The target is an endonuclease/exonuclease/phosphatase domain-containing protein from Pseudomonadota, and the binder is a 70-residue minibinder.

Target sequence, possibly one domain of the protein: MKIFYMNQGGGGHWGAVPYSEFDLVLLAESPKSAKSADLRDAKQGFALNWSGGNPLMSVQQKANLGRIISGITDLDVSAQQVRPLVTFKICGDDVRVVFVHLKSGNVRYATDALNAAVSAIIDKGQFGHQGTQKTLWIGDFNRANDSELIRRCDARVLFAGGGHHEWDLDRVYASGDWAGYKCTVEPQSFSGADHNHIGVGISIDRTG

Starting binder sequence: MGLPLKKEDFEDIEKLIEKIEKEVPELFGKSADELGLEIEIKIDKEEVEVNVKKKGSKRPPTAVIFFRVD

Predicted structure:
Amino acid sequence: MKIFYMNQGGGGHWGAVPYSEFDLVLLAESPKSAKSADLRDAKQGFALNWSGGNPLMSVQQKANLGRIISGITDLDVSAQQVRPLVTFKICGDDVRVVFVHLKSGNVRYATDALNAAVSAIIDKGQFGHQGTQKTLWIGDFNRANDSELIRRCDARVLFAGGGHHEWDLDRVYASGDWAGYKCTVEPQSFSGADHNHIGVGISIDRTG
Amino acid sequence: MGLPLKKEDFEDIEKLIEKIEKEVPELFGKSADELGLEIEIKIDKEEVEVNVKKKGSKRPPTAVIFFRVD
Repeated sequence: MKIFYMNQGGGGHWGAVPYSEFDLVLLAESPKSAKSADLRDAKQGFALNWSGGNPLMSVQQKANLGRIISGITDLDVSAQQVRPLVTFKICGDDVRVVFVHLKSGNVRYATDALNAAVSAIIDKGQFGHQGTQKTLWIGDFNRANDSELIRRCDARVLFAGGGHHEWDLDRVYASGDWAGYKCTVEPQSFSGADHNHIGVGISIDRTG
Repeated sequence: MGLPLKKEDFEDIEKLIEKIEKEVPELFGKSADELGLEIEIKIDKEEVEVNVKKKGSKRPPTAVIFFRVD
């Protein structure tokens, strides 16, 4: 399984995304005009765009694949988080993804939303197995404090980078028991990248 | 689940609608029922747009799903 993540910064980089190299594409700040024409040119099979009237987050699957994602939903854990906290399963339901675009310009709101998502994922099995469920936390975390994610989920930072003034707003964490899988994260080079918008490649491979 | 779509899927619009109405809720699983979601399907030449919204709402859709011919 290969995943590409990027914050698009309002859409200047849509056409430069290396869609053919990845099974799944996760875009924060996806352009409002992301539609079937863009999918045709990029050879994507479908896109699910979340918005409160503007598609800001996009989950896209490579064409000619069967369904590789399941149970896609908004965690809906904070009244002040206007963008969804998207979760779904991949790799035959072995891996959960939590895809975020946390509140910009308000560290407390971003932190409260992240902490609420941590509670929703691990407390009382609300969204699957607690503690041992292989979980990837992917997205634009803005300046949210991740101490609860690290402490409660024993999450490891696999990537931190991108964002304005190199504040490392784009992050990937892994939590849970990853026995039998290897997860690697690398920044991606592509045409039209700039220092504020870094593409991230995530590879998940079985080690058996 | 039969995503992506093929050109043949557009030859019978009634079957295409049935396919979309069956497969889109599966992307959301149980949360579609819990959220009271409904779908509105727009079919054009070689493309499908699905607007997901709360039942009975005339507000902009909560999510928009695009499908295209493979």

The target site includes a strand running from G45 to S51, the helical residues S36, L39 and R40, and loop residues such as R67, I69, I72 and D74. All structures and binding effects described here come from computation rather than measurement. Each round mutates the parent sequence, meaning the best design so far, and is judged against it.

## Round 1: L3->R + V64->A

The model cannot place the starting binder reliably, so neither its loop residue L3 nor V64, in its third strand, has known partners. The mutations are predicted to destabilize the complex, and the parent sequence stays. The variant has no reliable placement either. Both changes remove a branched hydrophobic side chain, but there are no contacts to explain the result.

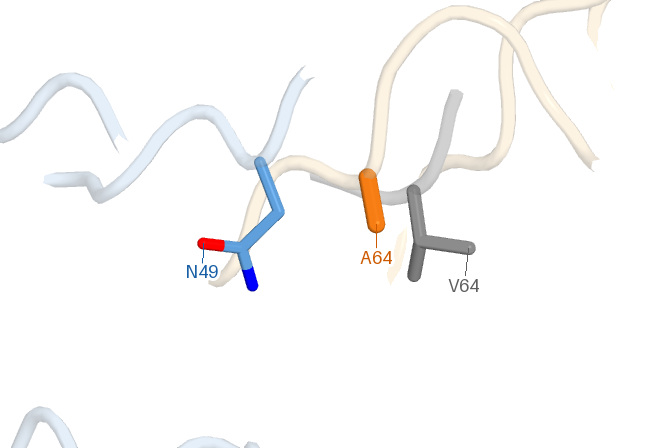
Binder mutation V64->A near target N49, with the old side chain in gray, the new one in orange and the target in blue. Each close-up shows one of several predicted models, with close polar atoms joined by dashes; the text counts only contacts that most of the models share.

## Round 2: L27->F + L35->E

Binder L27, in the second helix, becomes aromatic, and loop residue L35 becomes acidic. Neither leucine has defined contacts. By the model, the variant is about as likely to bind as the parent sequence, which is kept. Its position on the target remains uncertain.

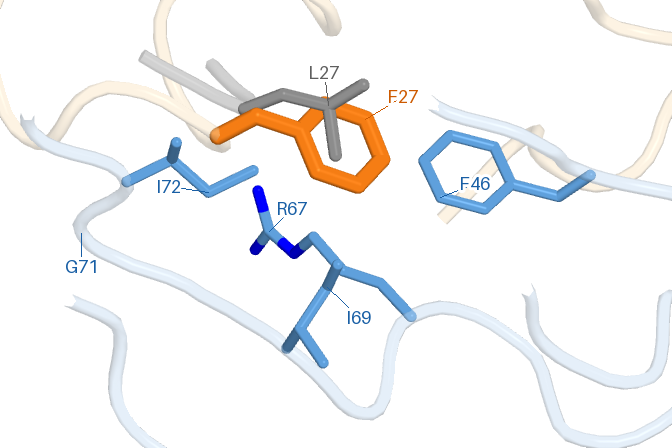
L27->F with target F46, R67, I69, G71 and I72.

## Round 3: P4->S + L27->S + F28->L

These mutations replace a loop proline and two hydrophobic residues of the second helix, all without assigned partners. Predicted stability is essentially unchanged, and none is retained. In the variant, S4 grazes target N64 and G66, S27 makes a backbone hydrogen bond with target I72, and L28 rests against the same isoleucine. Modelled contacts alone do not guarantee an improvement.

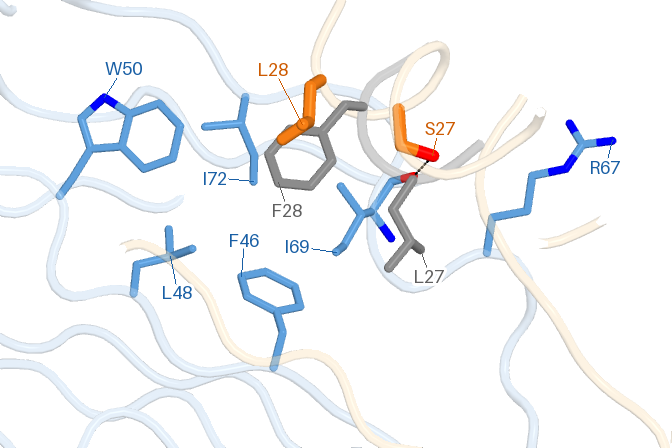
L27->S + F28->L with target F46, L48, W50, R67, I69 and I72.

## Round 4: I65->L + D70->E

Two conservative mutations alter the binder's third strand and last residue, where contacts are still undefined. The design is neither more nor less likely to bind, by the model, and is set aside. The chemistry changes little, and no dependable binding mode emerges.

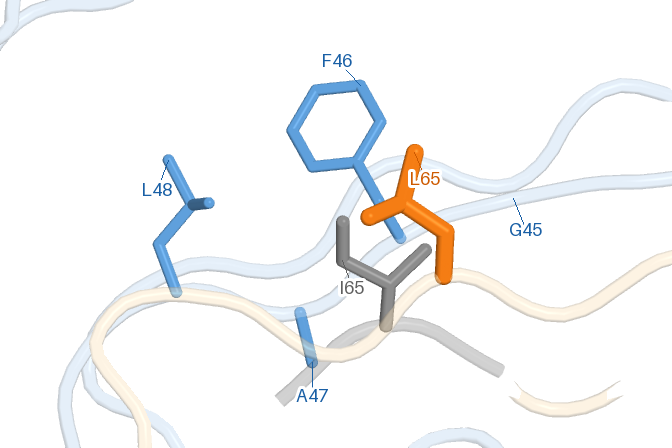
I65->L beside target G45, F46, A47 and L48.

## Round 5: I13->E + T62->V + A63->T

Binder I13 lies in the second helix, and T62 and A63 in the third strand. None has established partners. Together the mutations are predicted to stabilize the complex greatly, and this variant becomes the parent sequence.

V62 now packs against target L48 and W50, while the backbone of T63 hydrogen-bonds to that of target N49, as in paired β-strands. E13 makes no lasting target contact. Valine has threonine's shape with a methyl in place of the hydroxyl, which plausibly suits this hydrophobic patch, and threonine favors a strand more than alanine does. Because the three mutations arrive together, none can take sole credit.

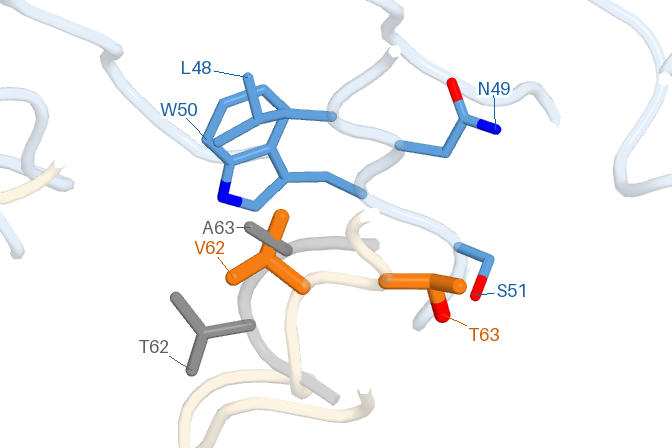
T62->V + A63->T with target L48, N49, W50 and S51, the old binder superimposed on the new pose.

## Round 6: V62->S + T63->I + I65->Y

In the parent sequence, V62 touches target L48 and W50, while T63 and I65 pair through their backbones with target N49 and A47. The triple mutant is less likely to bind, by the model, and is dropped.

Both backbone bonds survive, and Y65 adds packing against target S36 and A47. However, S62 keeps only W50. Elsewhere, binder P60 gains target S51 and binder L27 loses its packing against target R67. The lost hydrophobic contact with L48 may outweigh the additions.

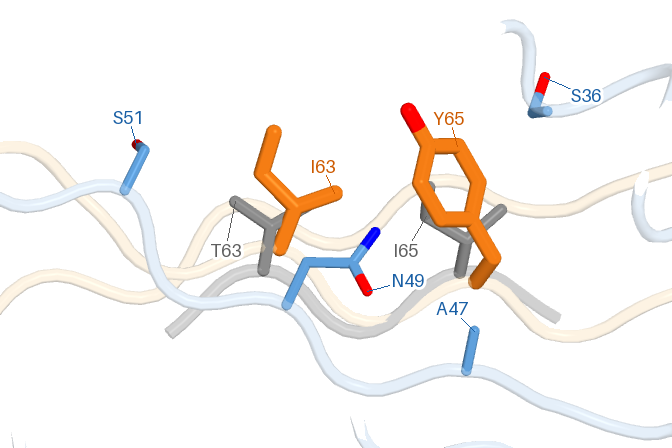
I65->Y + T63->I with target S36, A47, N49 and S51.

## Round 7: V62->S + R68->P

Serine again replaces the valine that covers target L48 and W50, while proline replaces a loop arginine that brushes target R40. The pair is predicted to destabilize the complex and is not kept.

S62 only skims target N49, W50 and S51, and P68 has no persistent partner. Binder E46 loses its salt bridge to target R40, and binder F67 loses target Q44, although the second helix gains some packing. The serine shared with the previous round casts suspicion on position 62, but proline may also distort its loop.

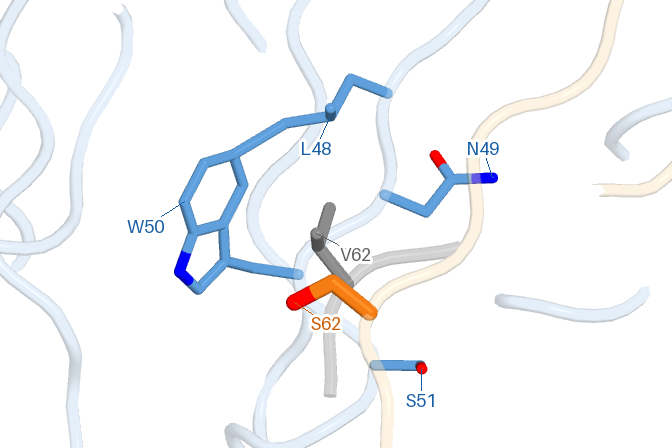
V62->S facing target L48, N49, W50 and S51.

## Round 8: P60->M + P61->Y + V64->F

Binder loop residue P60 lies against target G52, P61 lightly touches target N49 and S51, and strand residue V64 contacts target L48. By the model, binding becomes less likely, so the parent sequence stands.

Y61 makes a backbone hydrogen bond with target S51, F64 reaches target L48 and I72, and M60 grazes target W50. The binder also shifts, gaining a salt bridge from its K54 to target D74 but losing packing against target F46 and R40. Added bulk or the loss of two rigid prolines could be responsible.

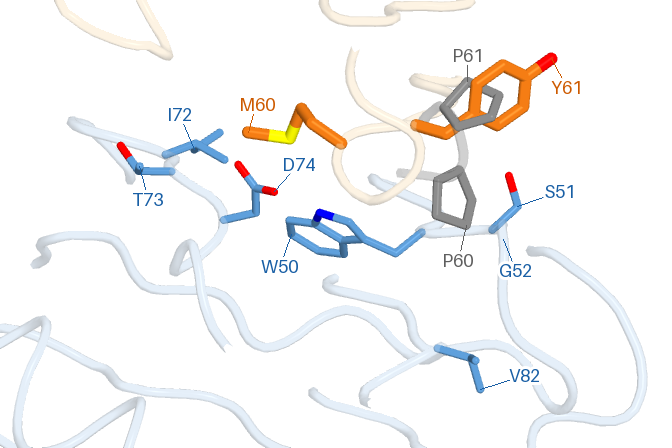
P61->Y + P60->M amid target residues including W50, S51, G52 and D74.

## Round 9: L27->F + F28->Y + P61->N

Binder L27 packs against target F46 and R67 and forms backbone hydrogen bonds with target G71 and I72. F28 also touches I72, while P61 skims the target strand. The mutations have little predicted effect on stability and are not carried forward.

F27 adds target L48 and I72 to its packing partners, Y28 keeps I72, and N61 bonds to the backbone of target S51. Binder R59 loses its salt bridge with target D74, which may offset these gains.

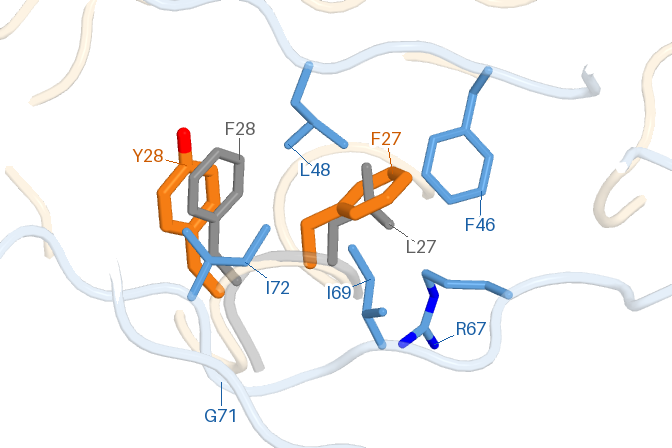
L27->F + F28->Y with target F46, L48, R67, I69, G71 and I72.

## Round 10: L27->E + T63->N

A charged residue replaces the leucine lying against target F46 and R67, and asparagine replaces the threonine paired with target N49. This variant is far less likely to bind, by the model, and is discarded.

E27 forms a salt bridge with target R67, but binder E26 loses its own. Position 27 also gives up the packing against target F46 and the backbone bond to target G71. N63 adds a hydrogen bond to N49. The likely cost is trading hydrophobic packing for a charge pair that merely replaces another, though asparagine's weaker strand preference may contribute. Serine at 27 carried no evident penalty in round 3, perhaps because that parent sequence had no settled interface to lose.

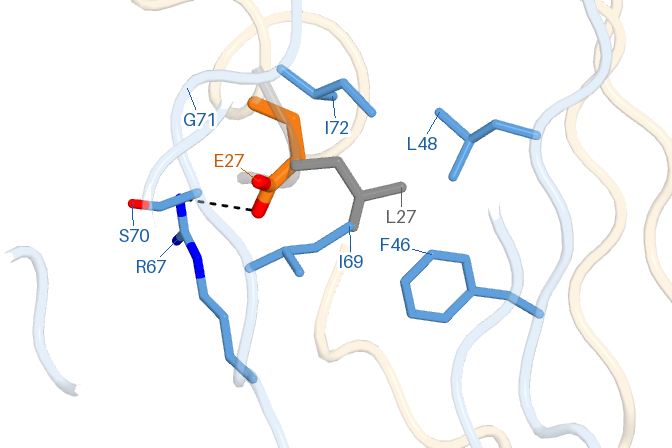
L27->E among target residues including F46, R67, G71 and I72.

## Round 11: A32->S + V62->M + V64->I

Binder loop residue A32 has no regular partner. Both valines contact target L48, and V62 also meets target W50. The complex is predicted to be about as stable as before, and the parent sequence is unchanged. M62 and I64 preserve those contacts, while S32 remains unengaged. This face of the strand appears to accept somewhat larger hydrophobic side chains without benefiting from them.

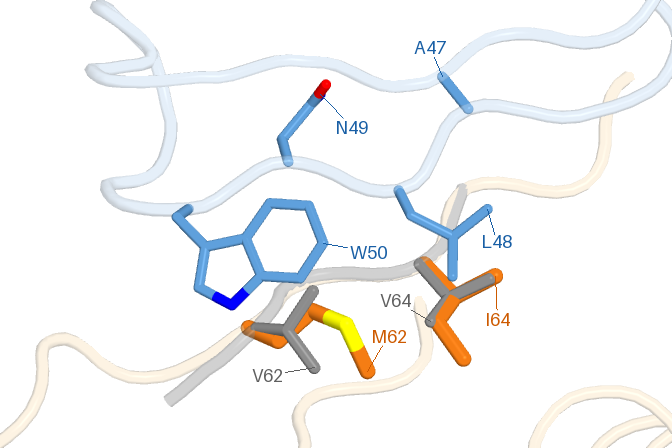
V62->M + V64->I along target A47, L48, N49 and W50.

## Round 12: P60->K + V62->M + V69->E

Binder loop residues P60 and V69 touch target G52 and A63, respectively, and V62 spans target L48 and W50. The model predicts that this combination destabilizes the complex, so it is rejected.

K60 and E69 keep the old contacts, and E69 adds a hydrogen bond to the backbone of target N64. M62, however, now reaches only W50. Since methionine was tolerated in round 11, the accompanying mutations may be at fault, possibly by loosening the loop that positions residue 62 over L48.

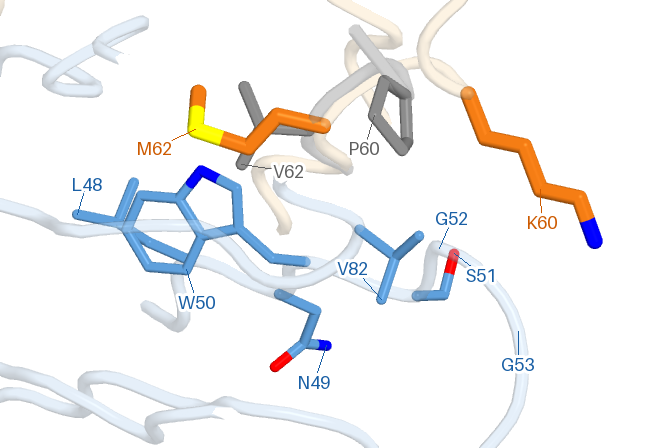
V62->M + P60->K with target residues including L48, W50 and G52.

## Round 13: E46->N + V62->N

Binder loop residue E46 forms a salt bridge with target R40, and V62 sits on target L48 and W50. With asparagine at both positions, the design is less likely to bind, by the model, and is not adopted.

N46 still touches R40 but cannot pair charges with it. N62 packs against and hydrogen-bonds to W50 but leaves L48. Either loss could explain the result, and the new hydrogen bond apparently does not compensate.

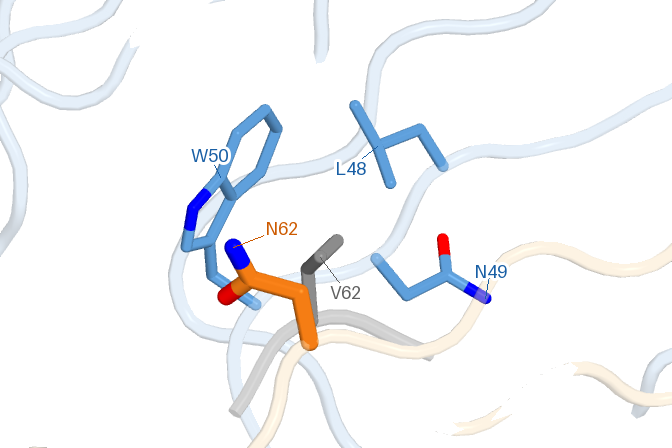
V62->N beside target L48, N49 and W50.

## Round 14: L27->M + S57->N + F67->V

Binder L27 contacts target F46 and R67, and loop residue S57 has no stable partner. F67, in the third strand, lies across target S36, L39, R40 and Q44 through A47. The modelled likelihood of binding hardly moves, and the parent sequence remains.

M27 keeps leucine's contacts and adds packing against target L48 and I72, while N57 stays free. V67 retains S36, L39, R40 and the backbone bond to G45. Its smaller footprint may be balanced by M27 and by new contacts from binder E47 and I65 to the target helix.

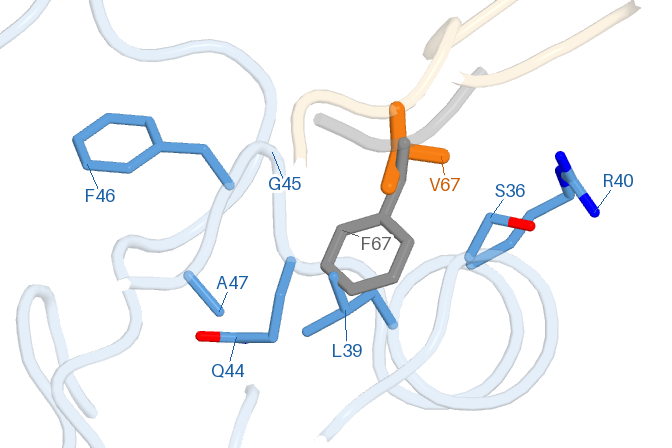
F67->V with target S36, L39, R40 and Q44 through A47.

## Round 15: P25->L + K30->G

Binder P25, in the second helix, and K30, in the following loop, make no sustained contact with the target. Their replacement is predicted to stabilize the complex, and the variant becomes the parent sequence.

Neither L25 nor G30 engages the target, but nearby L27 gains packing against target I69. Direct contacts therefore explain little. Removing a helical proline and adding a flexible glycine may let this segment settle more closely against the target.

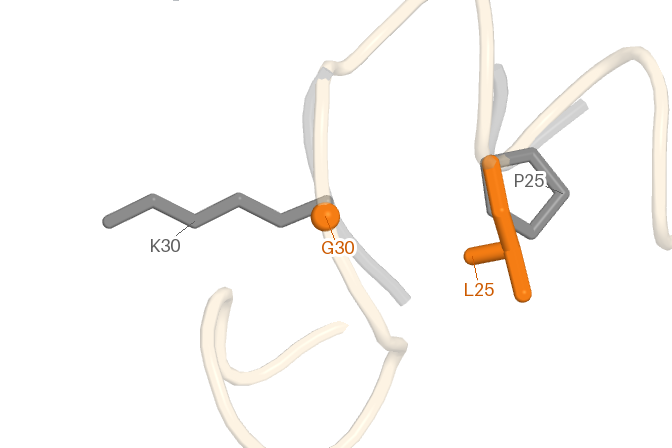
P25->L + K30->G, with no target residue near enough to be drawn.

## The resulting design

The best design carries I13->E + T62->V + A63->T from round 5 and P25->L + K30->G from round 15. By the model, it is far more likely to bind than the starting binder, and its interface is predicted with confidence.

Final binder sequence: MGLPLKKEDFEDEEKLIEKIEKEVLELFGGSADELGLEIEIKIDKEEVEVNVKKKGSKRPPVTVIFFRVD

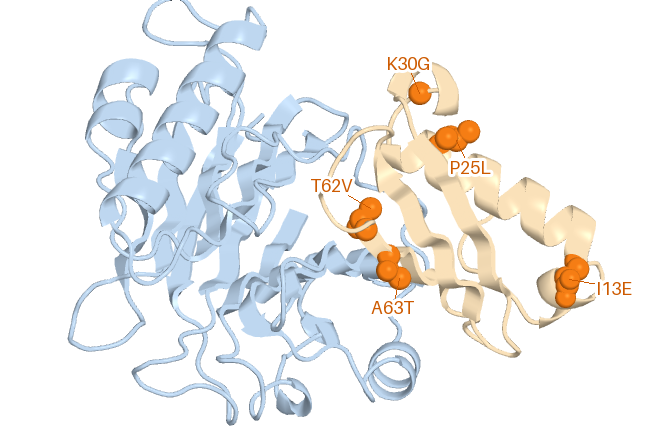
The final complex, with the target in pale blue, the binder in pale orange and side chains that differ from the start as orange spheres.

The predictions favor a binder strand that pairs with the target's, with the backbones of binder residues 63, 65 and 67 bonded to target N49, A47 and G45. Hydrophobic side chains accompany this pairing. Valine at binder position 62 covers target L48 and W50, with methionine tolerated in one setting, and valine or isoleucine at 64 meets L48. Binder F66 lies on target F46, and phenylalanine at 67, or perhaps valine, meets the target helix.

On the binder's second helix, the predictions favor leucine, methionine or phenylalanine at 27, against target F46 and R67, with aromatic residue 28 resting on target I72. Complementary charges complete the modelled interface: binder E26 pairs with target R67, binder E46 and E47 with target R40, and binder R59 with target D74 and D76.

Although each was tested only alongside other mutations, the changes to avoid appear to be polar residues at binder position 62, an acid at 27, loss of the charge at 46 and replacement of P60. In these predictions, an extra hydrogen bond or salt bridge does not make up for lost packing against target F46 and L48.